Target, a Vibrio thioesterase (possibly a single domain of it): MKITEFIKTFDVRFTDLNAGNHLSNHMFLAYITDHLSCYLNEHGWSLGNIYGYSTLLTEVSIKFKREVFEFDQVTLRISETNIKSRKLSIHFTATVKDKIVATSVHDYSLMKDNRISSISEDVTKLFLI

Starting binder, a 123-residue nanobody: QVQLVESGGGLVQAGGSLRLSCAASGSISNIFAMGWYRQAPGKERELVAAIISDGTTYYADSVKGRFTISRDNAKNTVYLQMNSLKPEDTAVYYCNFDTLSDDGGYSDGNEYWGKGTPVTVSS

Here is the predicted structure of the unmutated complex.
Amino acid sequence: MKITEFIKTFDVRFTDLNAGNHLSNHMFLAYITDHLSCYLNEHGWSLGNIYGYSTLLTEVSIKFKREVFEFDQVTLRISETNIKSRKLSIHFTATVKDKIVATSVHDYSLMKDNRISSISEDVTKLFLI
Amino acid sequence: QVQLVESGGGLVQAGGSLRLSCAASGSISNIFAMGWYRQAPGKERELVAAIISDGTTYYADSVKGRFTISRDNAKNTVYLQMNSLKPEDTAVYYCNFDTLSDDGGYSDGNEYWGKGTPVTVSS
Repeated sequence: MKITEFIKTFDVRFTDLNAGNHLSNHMFLAYITDHLSCYLNEHGWSLGNIYGYSTLLTEVSIKFKREVFEFDQVTLRISETNIKSRKLSIHFTATVKDKIVATSVHDYSLMKDNRISSISEDVTKLFLI
Repeated sequence: QVQLVESGGGLVQAGGSLRLSCAASGSISNIFAMGWYRQAPGKERELVAAIISDGTTYYADSVKGRFTISRDNAKNTVYLQMNSLKPEDTAVYYCNFDTLSDDGGYSDGNEYWGKGTPVTVSS
């Protein structure tokens, strides 16, 4: 299963809301982290262990287009990946009722022995689209 | 007062191809995404494909591998190449430009819609 084929849906809970009664920005990040964790688990890996490497999130850029409310069903997709020698960029797209509500780009480094490593071919294959 | 004008729709046999075009009549700032929706008779409008401002593409599962979205470098025109068309692709196709609020607030914001272009795929 390619990473772009791994699609998850979640229902927004009351405890996911901020004071303005829409999905909190940090809960959006939490759901994205869970999405990637579940994808890795489907392949026998985890955020703490991909071929012996751990992941380090180094940058997040999120664009919010629409408010998301309690009981909305959010569908998360990975739309794009970009791999450079030391950086993995993962693009997420969130929809509610076929409207794009947010997009984000998450940059990861892979760590082994407390050092950032070049991204190996084995790791690259997990993120090919 | 910006208007979106679709073209390229029509009647085609199953297995055929069509290329939809959509042009904006003026400048649109703070574009978040440009894309295509479709609505078949008796069904809800669904998102078919989108291109995000950073160039990232999105496709509905039903069209992946058959449809390709692209844009003009000037950012005022978006295209949908539809290959291997099936009768279930029959719908009115709508162009959509989606923008971000200049004031930084969440909103349904400025959405620009075309009038729609009918596509019919015969068996």

The site lies mainly on the target's strands and adjoining loops. The nanobody's CDR3 meets a basic stretch, target K65 and R66, while CDR2 lies across a strand surface bearing target R77, E80, H91 and T93. Binder F32, in CDR1, rests on target K63, K65, I100 and A102, and the framework reaches target D98 and T4.

Every structure and binding effect described here is computed, not measured. Residues are numbered sequentially along each chain, not by an antibody scheme. Each mutant is built on and compared with the template, the best design so far.

## Mutant 1: S107→R

Once S107→R is made in CDR3, the predicted interaction is undermined, and the template stays. The serine only grazes target K65 and R66, and the arginine is just as loosely placed beside K65 and E67. Binder T56 also slips off target E80, and binder Y106 off target H22. Added positive charge near K65 may be unwelcome, but the contacts do not establish a cause.

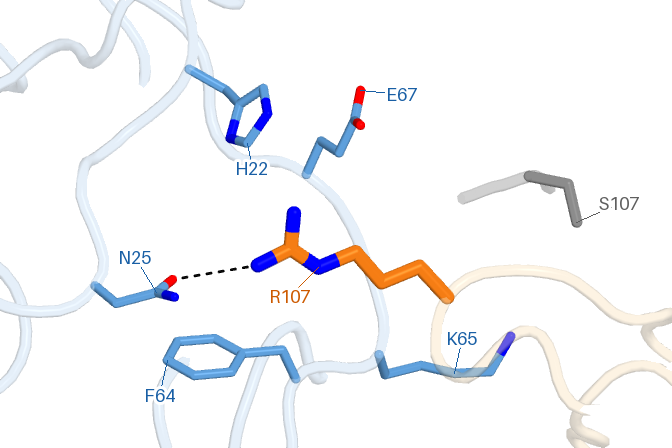
S107→R near target K65 and E67, with the old binder laid onto the new pose, the old side chain gray, the new one orange and target residues blue. Each close-up shows one of several predicted models, with close polar atoms joined by dashes; the text goes by what most predictions agree on, which may be fewer bonds.

## Mutant 2: Y58→A

The Y58→A variant is predicted to bind far worse and is dropped. In CDR2, the tyrosine hydrogen-bonds to target R77 and lies against R77 and T93. Alanine has neither the reach nor the polar group to do this, which probably explains why the mutant cannot be placed reliably on the target.

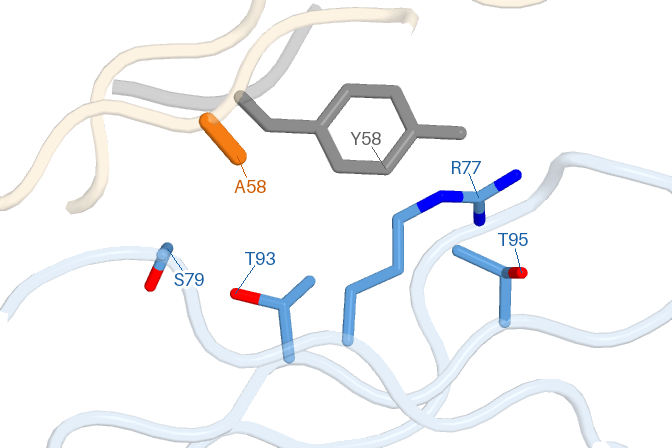
Y58→A with target R77, S79, T93 and T95.

## Mutant 3: D54→N

On this prediction, D54→N would make binding essentially no different, so the template stands. This CDR2 aspartate just brushes target H91 and V105, and asparagine brushes only V105. Binder T56 again leaves target E80, here without evident cost. The negative charge at 54 appears dispensable.

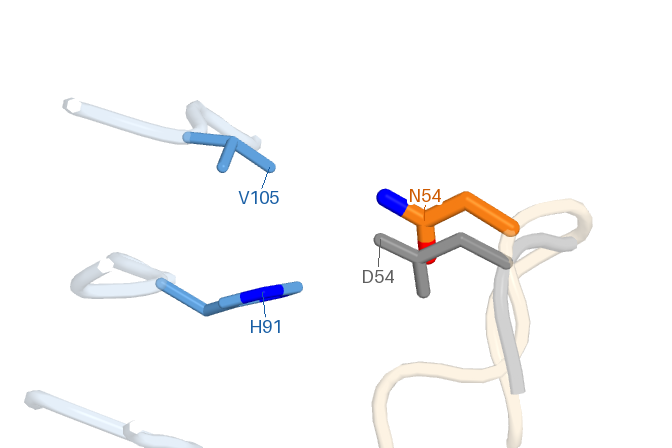
D54→N with target H91 and V105.

## Mutant 4: F32→V

With F32→V in CDR1, the modelled interaction is severely undermined, and the substitution is discarded. The phenyl ring spans target I100, A102 and the lysines K63 and K65, whose long hydrocarbon stems can pack against a ring. Valine is hydrophobic too but probably too short to cover that surface, and no dependable complex emerges.

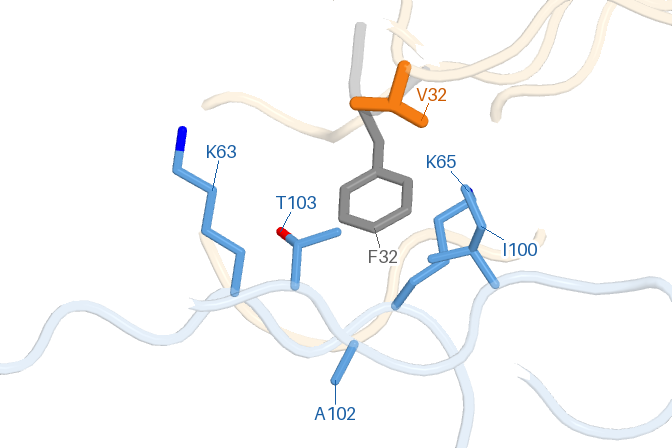
F32→V with target K63, K65, I100, A102 and T103.

## Mutant 5: S107→T

The S107→T variant brings no predicted gain or loss and is not carried forward. Threonine trades serine's faint contact with target K65 and R66 for packing against E67, while binder Y106 loses target H22. A small polar residue seems to be tolerated here.

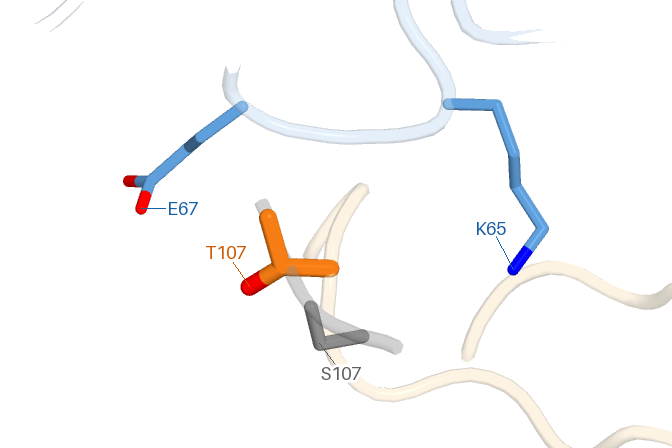
S107→T with target K65 and E67.

## Mutant 6: T57→R

By this calculation, T57→R would make binding stronger, and the mutant becomes the template. The CDR2 threonine hardly reaches target S79, whereas arginine forms a salt bridge with target E80. That long, positive side chain suits an exposed carboxylate, and the pairing apparently outweighs the loss of binder T56's packing on the same glutamate.

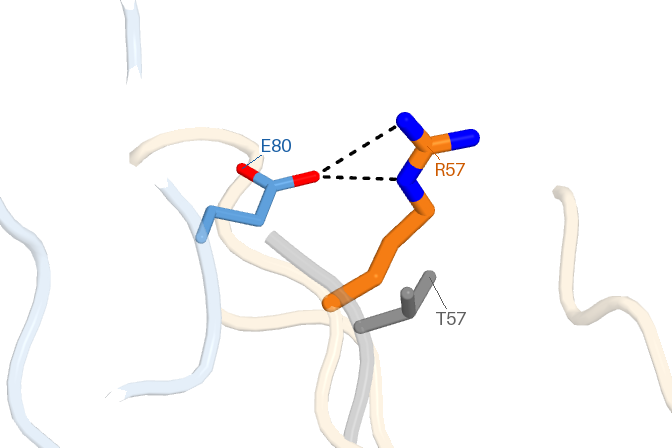
T57→R with target E80.

## Mutant 7: Y58→F, D98→R, S107→G

Once Y58→F, D98→R and S107→G are made, the predicted interaction is greatly weakened, and none is kept. Phenylalanine lacks the hydroxyl with which binder Y58 can bond to target R77. Binder D98, in CDR3, forms salt bridges with target K65 and R66, so arginine puts positive charge against positive charge. Binder S107 now bonds to K65 through its backbone, which glycine could loosen. The mutant has no trustworthy pose, and although the charge reversal is a natural suspect, the causes cannot be separated.

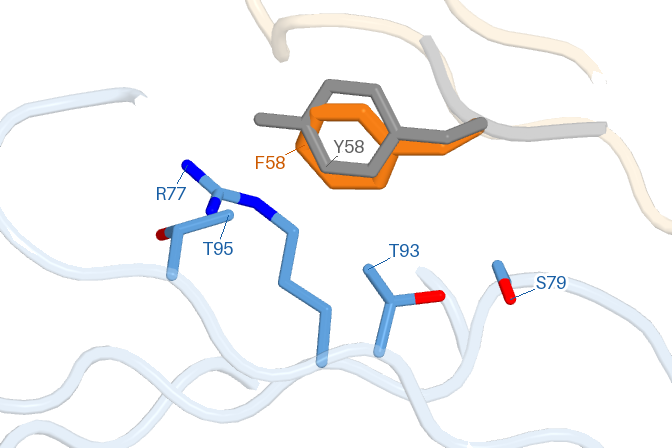
Y58→F with target R77, S79, T93 and T95, the mutant laid onto the template's pose.

## Mutant 8: S53→P, R57→E, D98→S

The variant combining S53→P, R57→E and D98→S is expected to bind far worse and is set aside. Proline removes the CDR2 serine that hydrogen-bonds to target K63, and it constrains the backbone. Glutamate at 57 would face like charge at target E80, and serine at 98 cannot form salt bridges with target K65 and R66. Any of these could explain why no convincing binding mode is found.

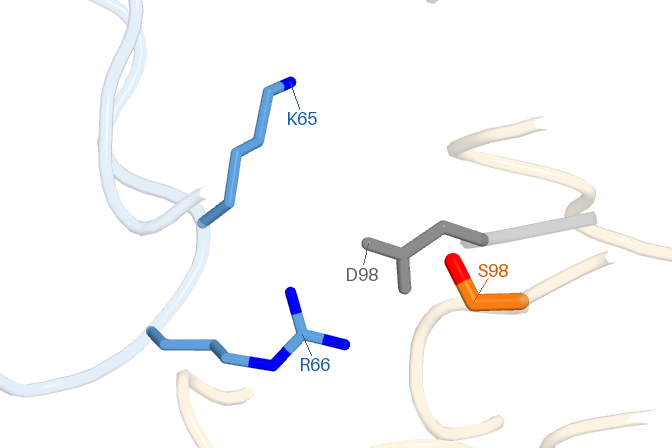
D98→S with target K65 and R66.

## Mutant 9: G55→V, Y58→S

On this prediction, G55→V with Y58→S would make binding weaker, leaving the template unchanged. Glycine skims target E80, and valine adds only glancing contact with H91 and V105. Serine hydrogen-bonds to target S79 but gives up the tyrosine's hold on R77 and T93. Binder F32 and I52 gain some packing, while the bond from binder S53 to target K63 and a salt bridge from binder D61 to target R77 disappear. Losing the grip on R77 is a plausible cause, though neither substitution is tested alone.

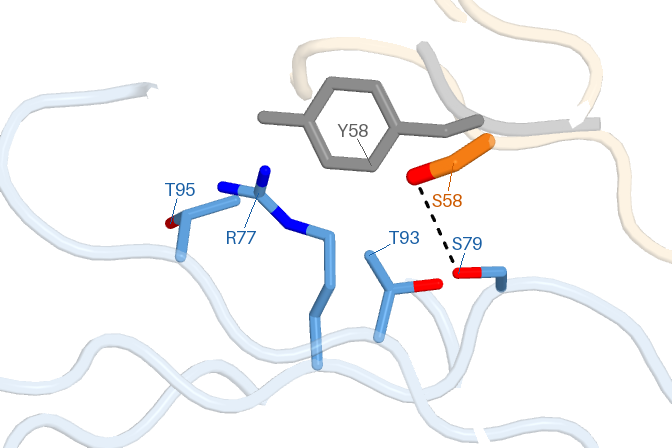
Y58→S with target R77, S79, T93 and T95.

## Mutant 10: I52→L, R57→Y, D98→Q

After I52→L, R57→Y and D98→Q, the computed interaction is much weaker, and the template is retained. Leucine reshapes the CDR2 side chain resting on target T103. Tyrosine and glutamine are both neutral, so they forfeit the salt bridges to target E80 and to K65 and R66, respectively. Lost charge pairing may be why the pose becomes uncertain, but leucine could also contribute.

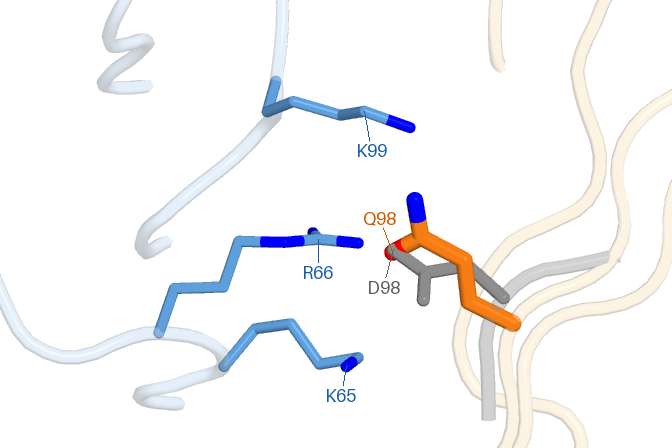
D98→Q with target K65, R66 and K99, the mutant laid onto the template's pose.

## Mutant 11: D54→H, G55→L

The D54→H, G55→L variant is rejected, with far poorer predicted binding and no reliable placement. The original residues only graze target V105 and E80, so lost contacts do not explain the result. The bulkier pair may crowd the interface, or this part of CDR2 may need glycine's backbone freedom.

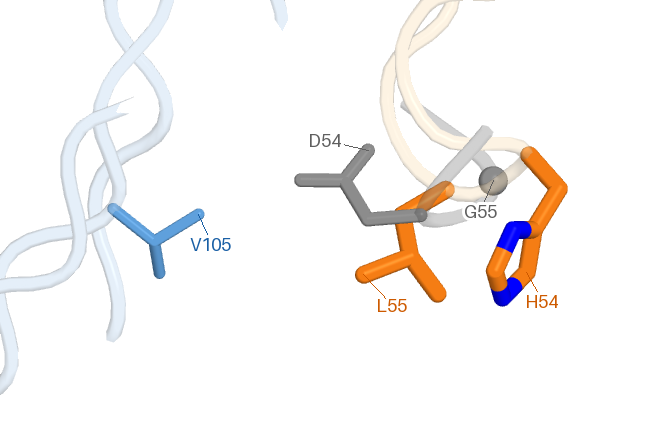
D54→H and G55→L near target V105, the mutant laid onto the template's pose.

## Mutant 12: T99→V, Y106→R

As modelled, T99→V with Y106→R would make binding stronger, and both CDR3 substitutions enter the template. Valine, similar in shape to threonine, preserves the backbone hydrogen bond to target K65. Arginine keeps the tyrosine's packing along target F64 through E67, adding a salt bridge with E67 and a hydrogen bond to N25. At target K63, packing by binder D54 replaces the bond from binder S53. The arginine's polar contacts are the likeliest source of the gain, although its effect is not isolated.

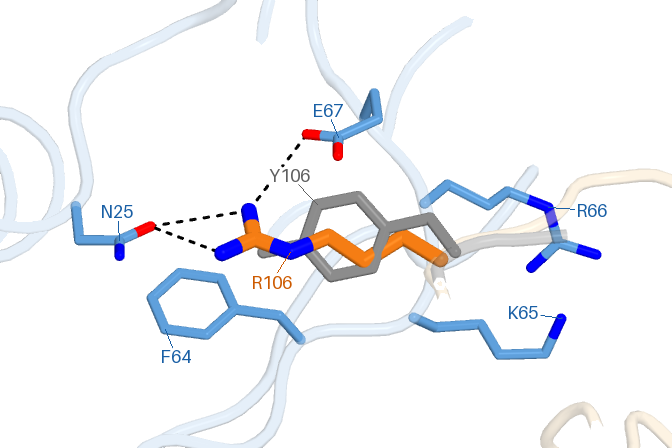
Y106→R with target N25, F64, K65, R66 and E67.

## Mutant 13: I52→F

Once I52→F is made, the predicted interaction is badly undermined, so isoleucine stays. It sits against target T103, and the larger, rigid ring probably does not fit that space. With no credible pose for the mutant, crowding remains an inference.

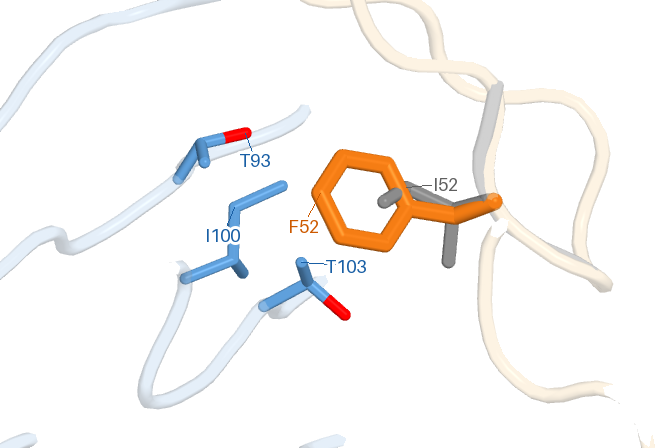
I52→F with target T93, I100 and T103, the mutant laid onto the template's pose.

## Mutant 14: T56→W, L100→W, D103→S

The T56→W, L100→W, D103→S variant is predicted to bind better and becomes the template. In CDR2, threonine packs and hydrogen-bonds at target H91; tryptophan gives up the bond but spreads over E80, T81, N82, S89, H91 and V105. In CDR3, leucine scarcely meets target F64 and K65, whereas tryptophan lies against both and K63. Neither residue at binder 103 makes a lasting contact.

Binder I52 and Y58 gain packing on target K63 and S79, respectively, while binder D98 loses its packing on K65 and binder R106 its salt bridge with E67. Broad coverage by the indole rings probably outweighs these losses, but individual credit cannot be assigned.

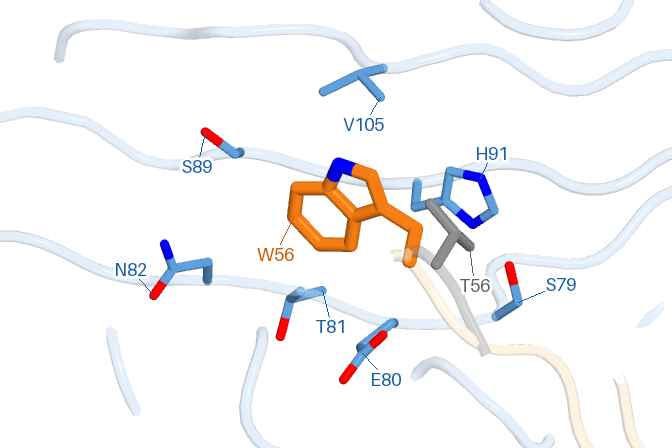
T56→W with target S79, E80, T81, N82, S89, H91 and V105.

## Mutant 15: V99→W

On this prediction, V99→W would make binding far weaker, and valine is retained. Like threonine before it, valine engages target K65 through its backbone. A bulky indole may distort CDR3 and displace that bond, though the complex is too uncertain to show this.

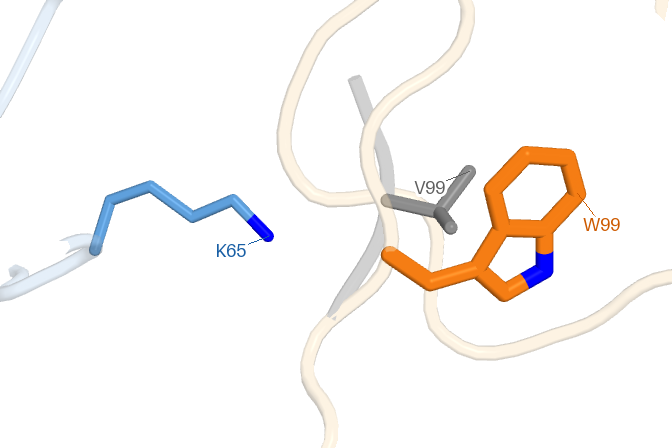
V99→W with target K65.

## The final design

The best design is mutant 14, carrying T56→W, T57→R, T99→V, L100→W, D103→S and Y106→R. It is predicted to bind far better than the starting nanobody, with a confidently modelled interface.

Final sequence: QVQLVESGGGLVQAGGSLRLSCAASGSISNIFAMGWYRQAPGKERELVAAIISDGWRYYADSVKGRFTISRDNAKNTVYLQMNSLKPEDTAVYYCNFDVWSDSGGRSDGNEYWGKGTPVTVSS

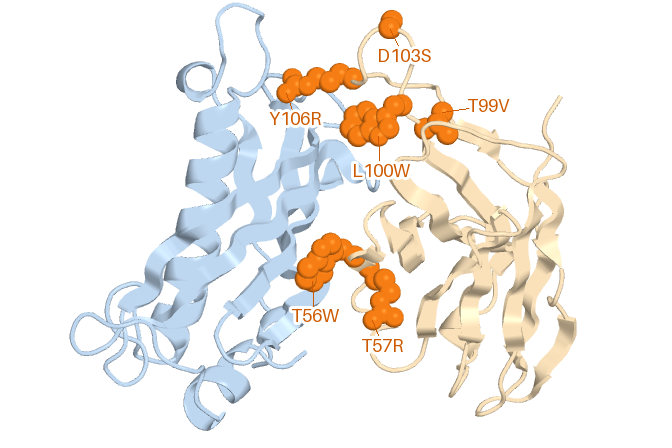
The final complex, with the target pale blue, the binder pale orange and side chains that differ from the start shown as orange spheres.

## What the target wants

The predictions favor aromatic side chains spread over the target's strands. Binder F32, on target K63, K65 and I100, and binder Y58, on target R77 and T93, are both costly to shrink. Tryptophans at binder 56 and 100 cover the surfaces around target H91 and K63 to K65, though they are supported only as part of a combined change.

They also favor matched charges. Arginine at binder 57, facing target E80, is the one improvement shown in isolation. Binder D98, D108 and E111 complement target K65, R66 and K99; every mutant replacing binder D98 fares far worse, though always with other substitutions present. Arginine at binder 106 suits target N25 and E67, even without a lasting salt bridge.

Elsewhere the predictions favor compact residues: isoleucine at binder 52, valine or threonine at 99, and serine or threonine at 107. They argue against phenylalanine at 52, tryptophan at 99, arginine at 107, and enlarging 54 and 55 together.